# Mutating a nanobody against a bacterial response regulatory domain

The target is a bacterial response regulatory domain-containing protein.

Target sequence: MTKKILVVDDEPDVREFLCTYLEDVGYETRTAADGMAAMDLIEGEKPDLILLDLMMPQETGTGLYRKLHHKKEFKDIPVIVISGVAGRDVAVSKSVPVFDKPVDTKGLLAAVERFIGRA

Starting nanobody, numbered sequentially along the chain: QWQLVESGGGLVQAGGSLRLSCTASGFISSISLVGWYRQTAGNEREWVAFIVSGGGIYYADSVKGRFTISRDNAKNTVYLQMNSLKPEDTAVYYCAARLPSDGWTSPRENFYWGQGTPVTVSS

In silico complex, binder last:
Amino acid sequence: MTKKILVVDDEPDVREFLCTYLEDVGYETRTAADGMAAMDLIEGEKPDLILLDLMMPQETGTGLYRKLHHKKEFKDIPVIVISGVAGRDVAVSKSVPVFDKPVDTKGLLAAVERFIGRA
Amino acid sequence: QWQLVESGGGLVQAGGSLRLSCTASGFISSISLVGWYRQTAGNEREWVAFIVSGGGIYYADSVKGRFTISRDNAKNTVYLQMNSLKPEDTAVYYCAARLPSDGWTSPRENFYWGQGTPVTVSS
């Protein structure tokens, strides 16, 4: 069964690049431009993993992360954080991998595979 | 009907340069990403360089600093300038275009490919 990755980032170019990369290696993808849109998509169909930009405007990324952890059906979805600010502390569990932009694609893929397996 | 046609491949010595072109013939209503892949014998295609619709440009680590992707919208053409070529760059180079999708997108369902242009880099 093909694994589903939701990419949440407010930058259209980042969304398109990440989706293209992940689709090429064999995953299904969908995108959301903010945390509220992402939450709607997750409630409609649960992804196997979420790539999340916490540095989106109005803190909708941290809002999404918190909402997921308050709901039993979503709290166990793996999250990988992609950040545009090197060295900045992120308000997520220590077990959540964090990648700086520009994204190390091989390192990202390795983290994805550790959580949900190869495509 | 539309198609992608690559050109510019050939034989070149290591350290040399080539410029690949990819022209879209016909009408394309929208493209979310266009770029280049390459495939060596016995291996799967690997990405090389992308231009996304917003203008963002991305390179694979193996080519960064040596290859430059560009686009001429008036000619519906994408170029790949390949400098400082190495024998490991030997491959068939494919132009690819990805169309946008509103839903979950599966591998290769929204991708369109050219026929490929061979590049051989001799030592």

All structures and binding outcomes here are computed predictions, not measurements.

1. The first design makes V52→R in CDR2 of the starting nanobody, which is the reference until a design outranks it. The valine rests against target D13 and E16. The design ranks far lower, and the model cannot place it with confidence. Although arginine complements these acids in charge, it may be too long for the space.

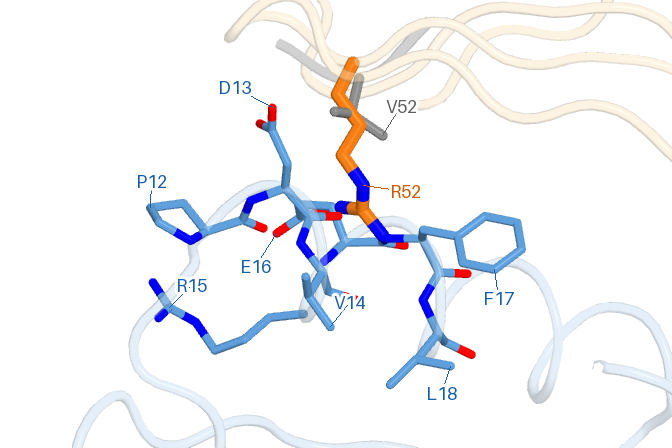
V52→R laid onto the earlier pose, with the old side chain gray, the new one orange and target residues, including D13 and E16, blue. These views use one predicted model apiece and draw its polar contacts as dashes; the discussion ignores those that don't recur across predictions.

2. T105→S shortens a CDR3 residue that lies against target E23 and pairs its backbone with that of target T29. The predicted effect is positive, and this design becomes the reference. Serine keeps the pairing and hydrogen-bonds to E23, perhaps because its hydroxyl turns more freely without the neighboring methyl. Binder F111 also reaches E23, while binder D102 loses a backbone hydrogen bond to target R30.

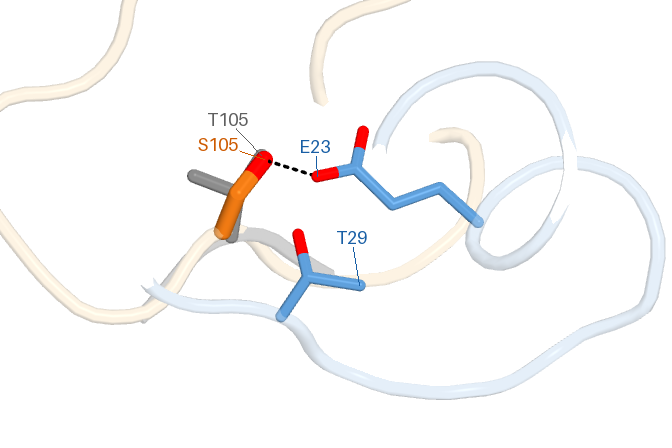
T105→S beside target E23 and T29.

3. R98→N replaces a CDR3 arginine that forms salt bridges with target E16 and E23 and lies across T20 on the same helix. By the model, this design is far less likely to bind. No reliable binding arrangement emerges. Asparagine probably lacks both the reach and the charge to engage these acids.

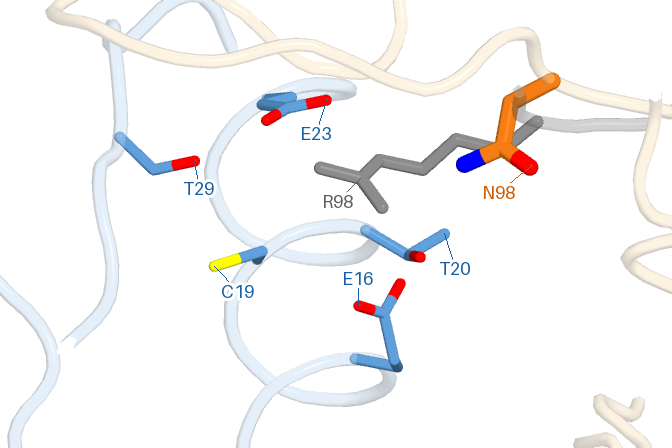
R98→N laid onto the earlier pose, near target E16, T20 and E23.

4. W104→Q changes a CDR3 tryptophan that touches target K4, I5, L6, E28, T29, R30, E45 and P47, with a hydrogen bond to E45. The design ranks about level with the reference and is not kept. Glutamine finds no lasting contact, binder S105 loses its hydrogen bonds, and binder R98 loses its bridge to target E16. New hydrogen bonds, from binder S53 to E16 and from R98 to target T20, may compensate.

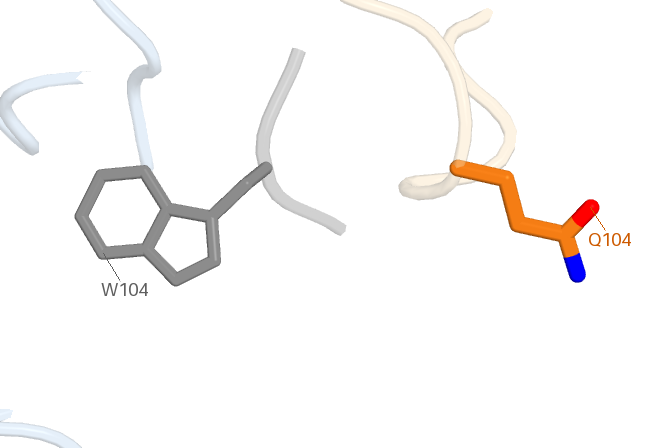
W104→Q with the old binder laid onto the new pose and no target residue near enough to draw.

5. S105→K puts lysine where the binder's serine hydrogen-bonds to target E23 and the backbone of T29. It scores below the reference. Lysine makes neither bond and only grazes target E28, though binder S32 now leans on target E16. The long side chain seems to disturb the loop's close fit.

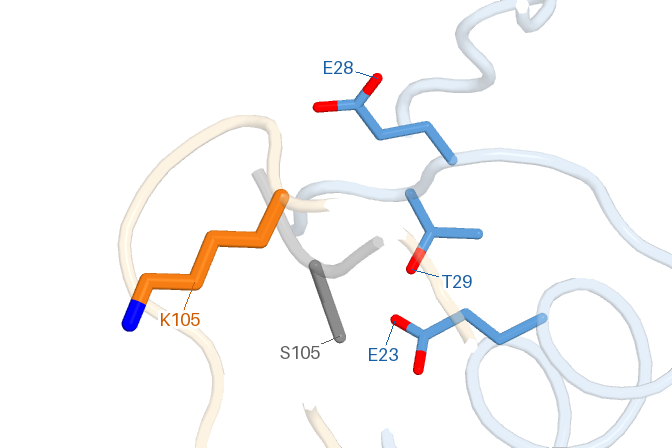
S105→K with target E23, E28 and T29.

6. R98→H puts a ring in place of the binder arginine that spans target E16, T20 and E23. The predicted effect is strongly negative, and the model finds no convincing complex. Histidine is shorter and mostly uncharged at neutral pH, so it probably cannot replace the salt bridges.

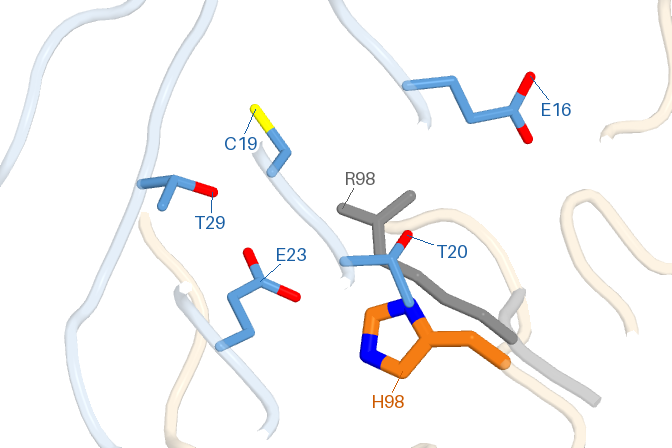
R98→H with target E16, T20 and E23.

7. In CDR2, Y58→V replaces a tyrosine that sits against target F17 and hydrogen-bonds to the backbone of target D13. This design ranks lower. Valine still touches F17, but the hydrogen bond is gone. Either the missing hydroxyl or the smaller nonpolar surface could be responsible, and this mutation alone cannot separate them.

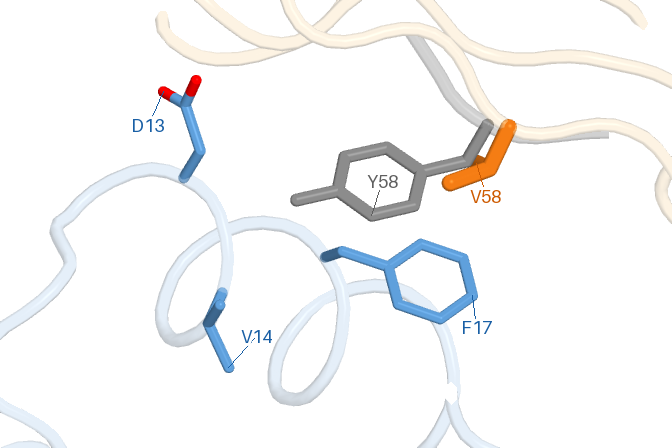
Y58→V near target D13, V14 and F17.

8. R98→Y swaps the binder arginine, with its salt bridges to target E16 and E23, for a large polar aromatic. The design scores far below the reference. Tyrosine contacts target T20 and hydrogen-bonds to E23. Binder S53 gains hydrogen bonds to E16, while binder Y58 loses its bond to target D13. Bulk and hydrogen bonding apparently cannot stand in for positive charge here.

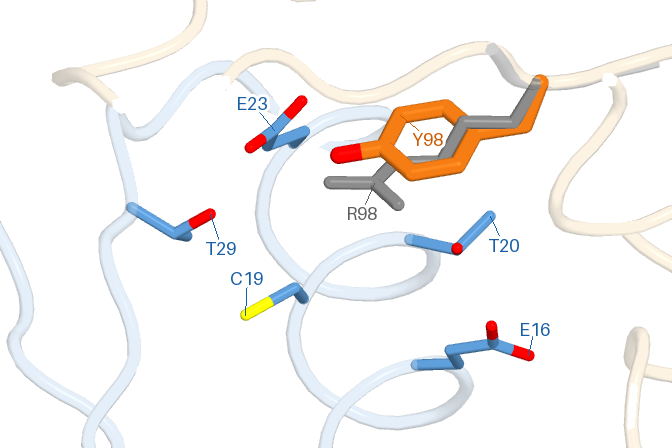
R98→Y beside target E16, T20 and E23.

9. Y58→F removes the hydroxyl through which the binder reaches the target's D13 backbone, leaving the ring that meets F17. The predicted effect is neutral, so tyrosine stays. Phenylalanine rests on D13 and F17. Elsewhere, binder S105 settles against target E23, and target E16 trades its salt bridge with binder R98 for hydrogen bonds with binder S53. The hydroxyl looks dispensable, which suggests that valine suffers from its small size.

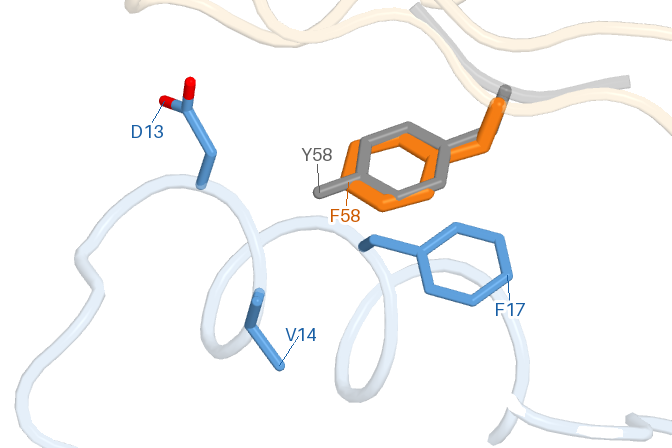
Y58→F with target D13, V14 and F17.

10. P107→A changes a CDR3 proline that, in the reference, lies against target T2, G26, Y27 and E28. The design ranks higher and becomes the reference, now carrying T105→S/P107→A. Alanine contacts target E23 instead, and binder S32 closes up against target E16. Removing proline's backbone constraint may let the loop sit more comfortably along the helix.

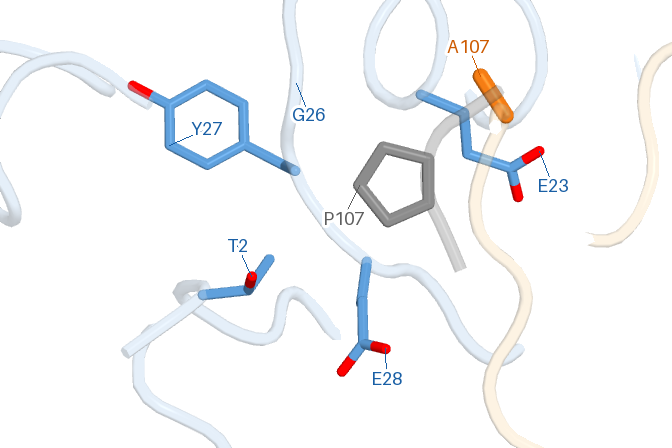
P107→A among target T2, E23, G26, Y27 and E28.

11. Y58→I gives the binder a branched aliphatic side chain where tyrosine meets target F17 and the D13 backbone. It scores about the same as the reference and is not carried forward. Isoleucine keeps the F17 contact, though neither it nor binder G56 hydrogen-bonds to D13, and binder S32 fits less closely against target E16. Being larger than valine, it may supply just enough nonpolar surface.

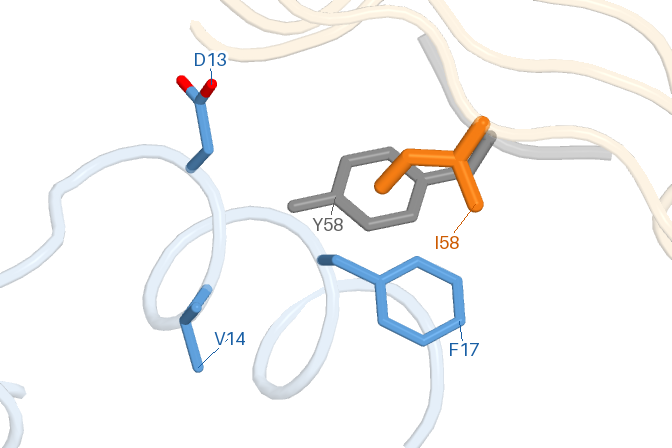
Y58→I beside target D13, V14 and F17.

12. S105→T restores the binder's original residue in place of the serine bonded to target E23 and the T29 backbone. The model finds this design less likely to bind. Threonine keeps those bonds and adds others to T29, so the contacts do not explain the drop. Still, the result agrees with design 2: serine is preferred with either proline or alanine at binder position 107.

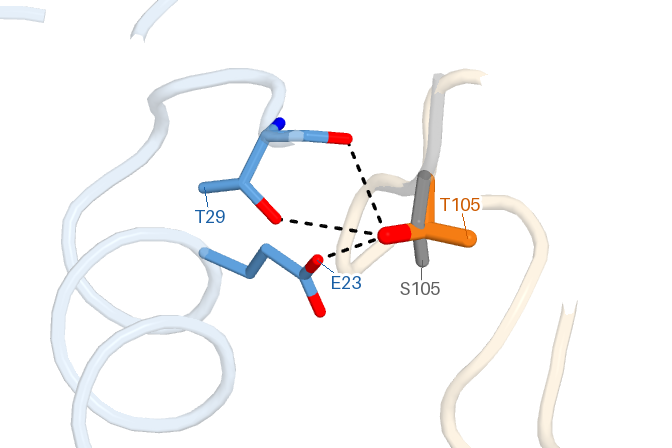
S105→T with target E23 and T29.

13. S32→T adds a methyl to a CDR1 serine that touches and hydrogen-bonds to target E16. The ranking is essentially unchanged, and serine stays. Threonine makes the same contacts, suggesting that the shared hydroxyl does the work and the methyl is merely tolerated.

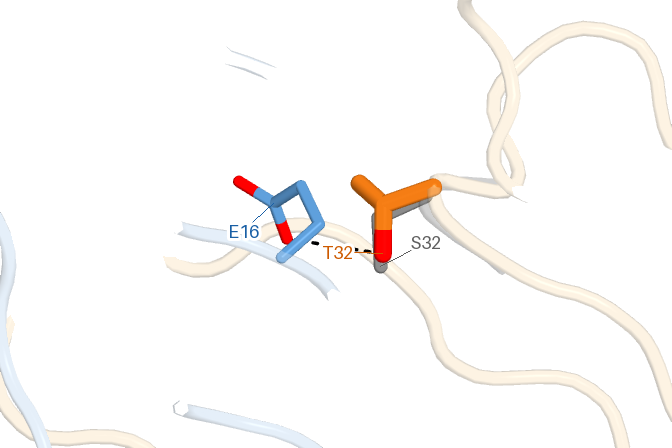
S32→T next to target E16.

14. R98→L places a nonpolar side chain where the binder arginine covers target T20 and pairs with E16 and E23. The design ranks far lower. Leucine retains only the T20 contact, and a salt bridge between binder R45 and target D24 also disappears. As with asparagine, histidine and tyrosine, the likely cause is the loss of a long, positively charged side chain.

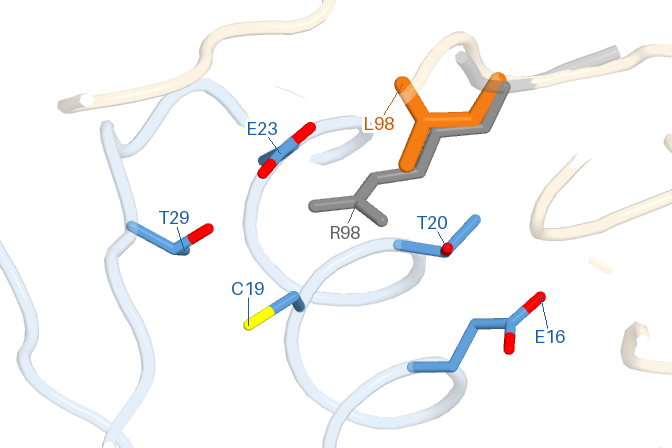
R98→L near target E16, T20 and E23.

15. F111→R replaces a CDR3 phenylalanine that rests on target T20, E23 and D24. The design scores above the reference and takes its place. Arginine still lies against T20, hydrogen-bonds to its backbone, and forms salt bridges with E23 and D24. Binder Y37 and N110 gain hydrogen bonds to D24 and E23 respectively, while binder R45 gives up its bridge to D24. Arginine probably suits this site because it preserves packing while answering the surrounding negative charge.

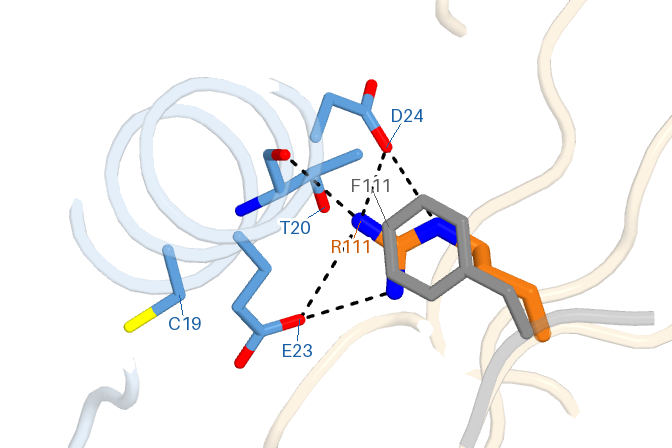
F111→R with target C19, T20, E23 and D24.

16. G56→S adds a side chain to a CDR2 glycine whose backbone hydrogen-bonds to target D13. By the model, binding is about as likely as before, and glycine is retained. Serine keeps the backbone bond and adds packing and a hydrogen bond of its own to D13. That bond may be worth little more than the bonds to water it replaces.

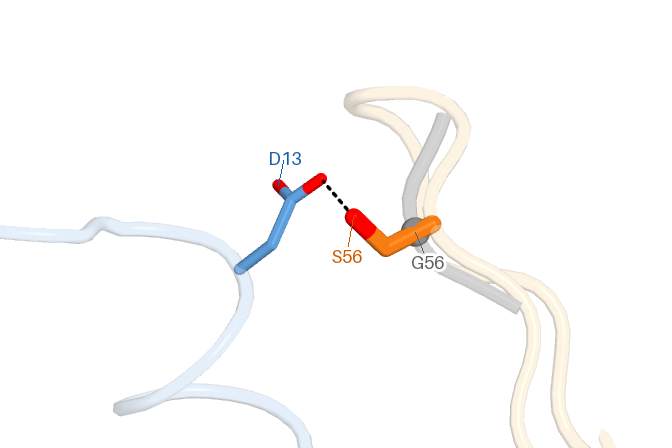
G56→S beside target D13.

17. S106→T enlarges a CDR3 serine that only brushes target E23, Y27 and E28. The design ranks alongside the reference and is not adopted. Threonine settles against E28, and binder W104 picks up contact with target L6. This position seems too loosely engaged for a little extra packing to matter.

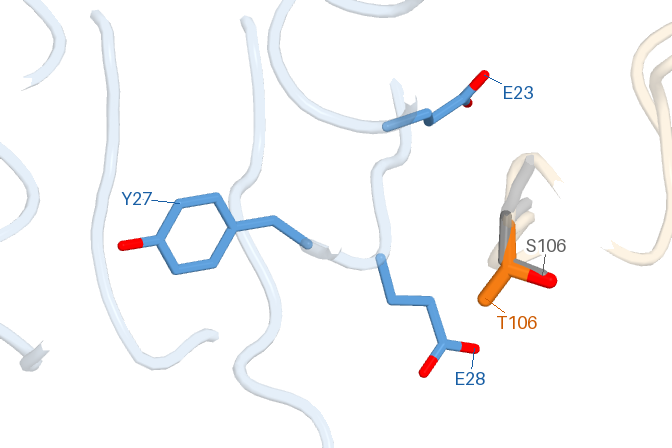
S106→T near target E23, Y27 and E28.

18. W104→T shrinks the binder tryptophan that covers target K4, I5, E28 to R30 and P47 and hydrogen-bonds to E45. The predicted effect is negative. Threonine has no persistent contact, and binder S105 loses its backbone pairing with target T29. Binder S32 and N110 also lose contacts, while binder R98 gains a hydrogen bond to target T20. The loop may loosen, but glutamine sheds similar contacts without penalty in an earlier reference, so the contacts do not fully explain the difference.

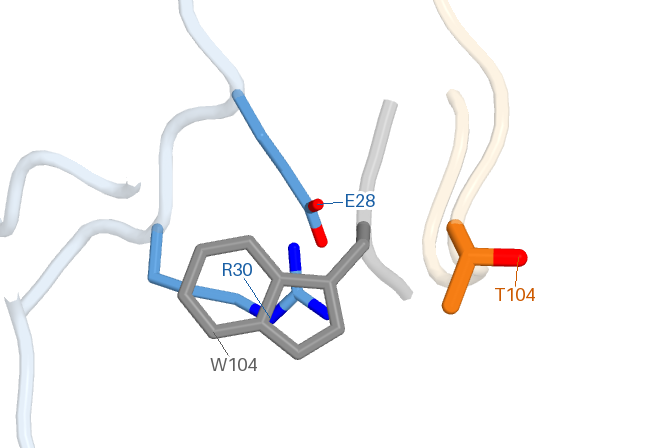
W104→T with the old binder laid onto the new pose, near target E28 and R30.

The best design overall is design 15, which carries T105→S/P107→A/F111→R. It ranks far higher than the starting nanobody, and its interface is predicted with confidence.

Final sequence: QWQLVESGGGLVQAGGSLRLSCTASGFISSISLVGWYRQTAGNEREWVAFIVSGGGIYYADSVKGRFTISRDNAKNTVYLQMNSLKPEDTAVYYCAARLPSDGWSSARENRYWGQGTPVTVSS

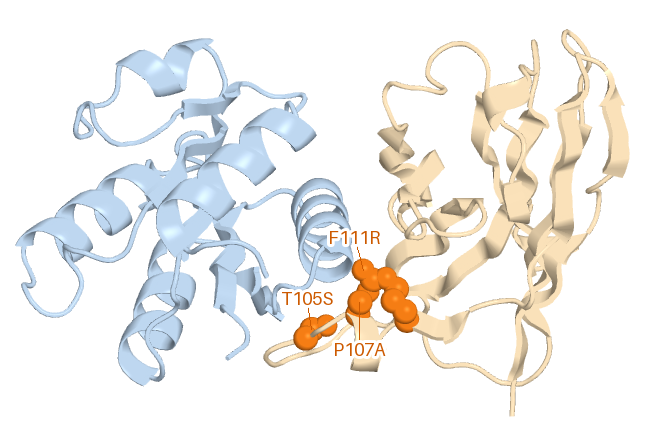
The whole final complex, with the target pale blue, the binder pale orange and the side chains of T105→S/P107→A/F111→R as orange spheres.

Against this target, the predictions favor well-placed positive charge along the acidic helix bearing E16, E23 and D24. Arginines at binder positions 98 and 111 supply it while lying against target T20, and every replacement tried for R98 ranks far lower. In the CDR3 stretch between them, the model prefers serine at 105, bonded to target E23 and the T29 backbone, and alanine over proline at 107. Binder W104 covers the neighboring strands and is a reasonable residue to keep, although glutamine is tolerated in the one design that tests it.

Around target F17, the modelled interface uses sizeable nonpolar side chains: binder W47 and F50, both untested, and tyrosine, phenylalanine or isoleucine at 58. Small additions at binder positions 32, 56 and 106 make little difference. The predictions argue against valine at 58, threonine at 104 or 105, and adding charge merely because an acid is nearby, as with arginine at 52 or lysine at 105. A basic side chain appears to help only where it has room to reach its partners.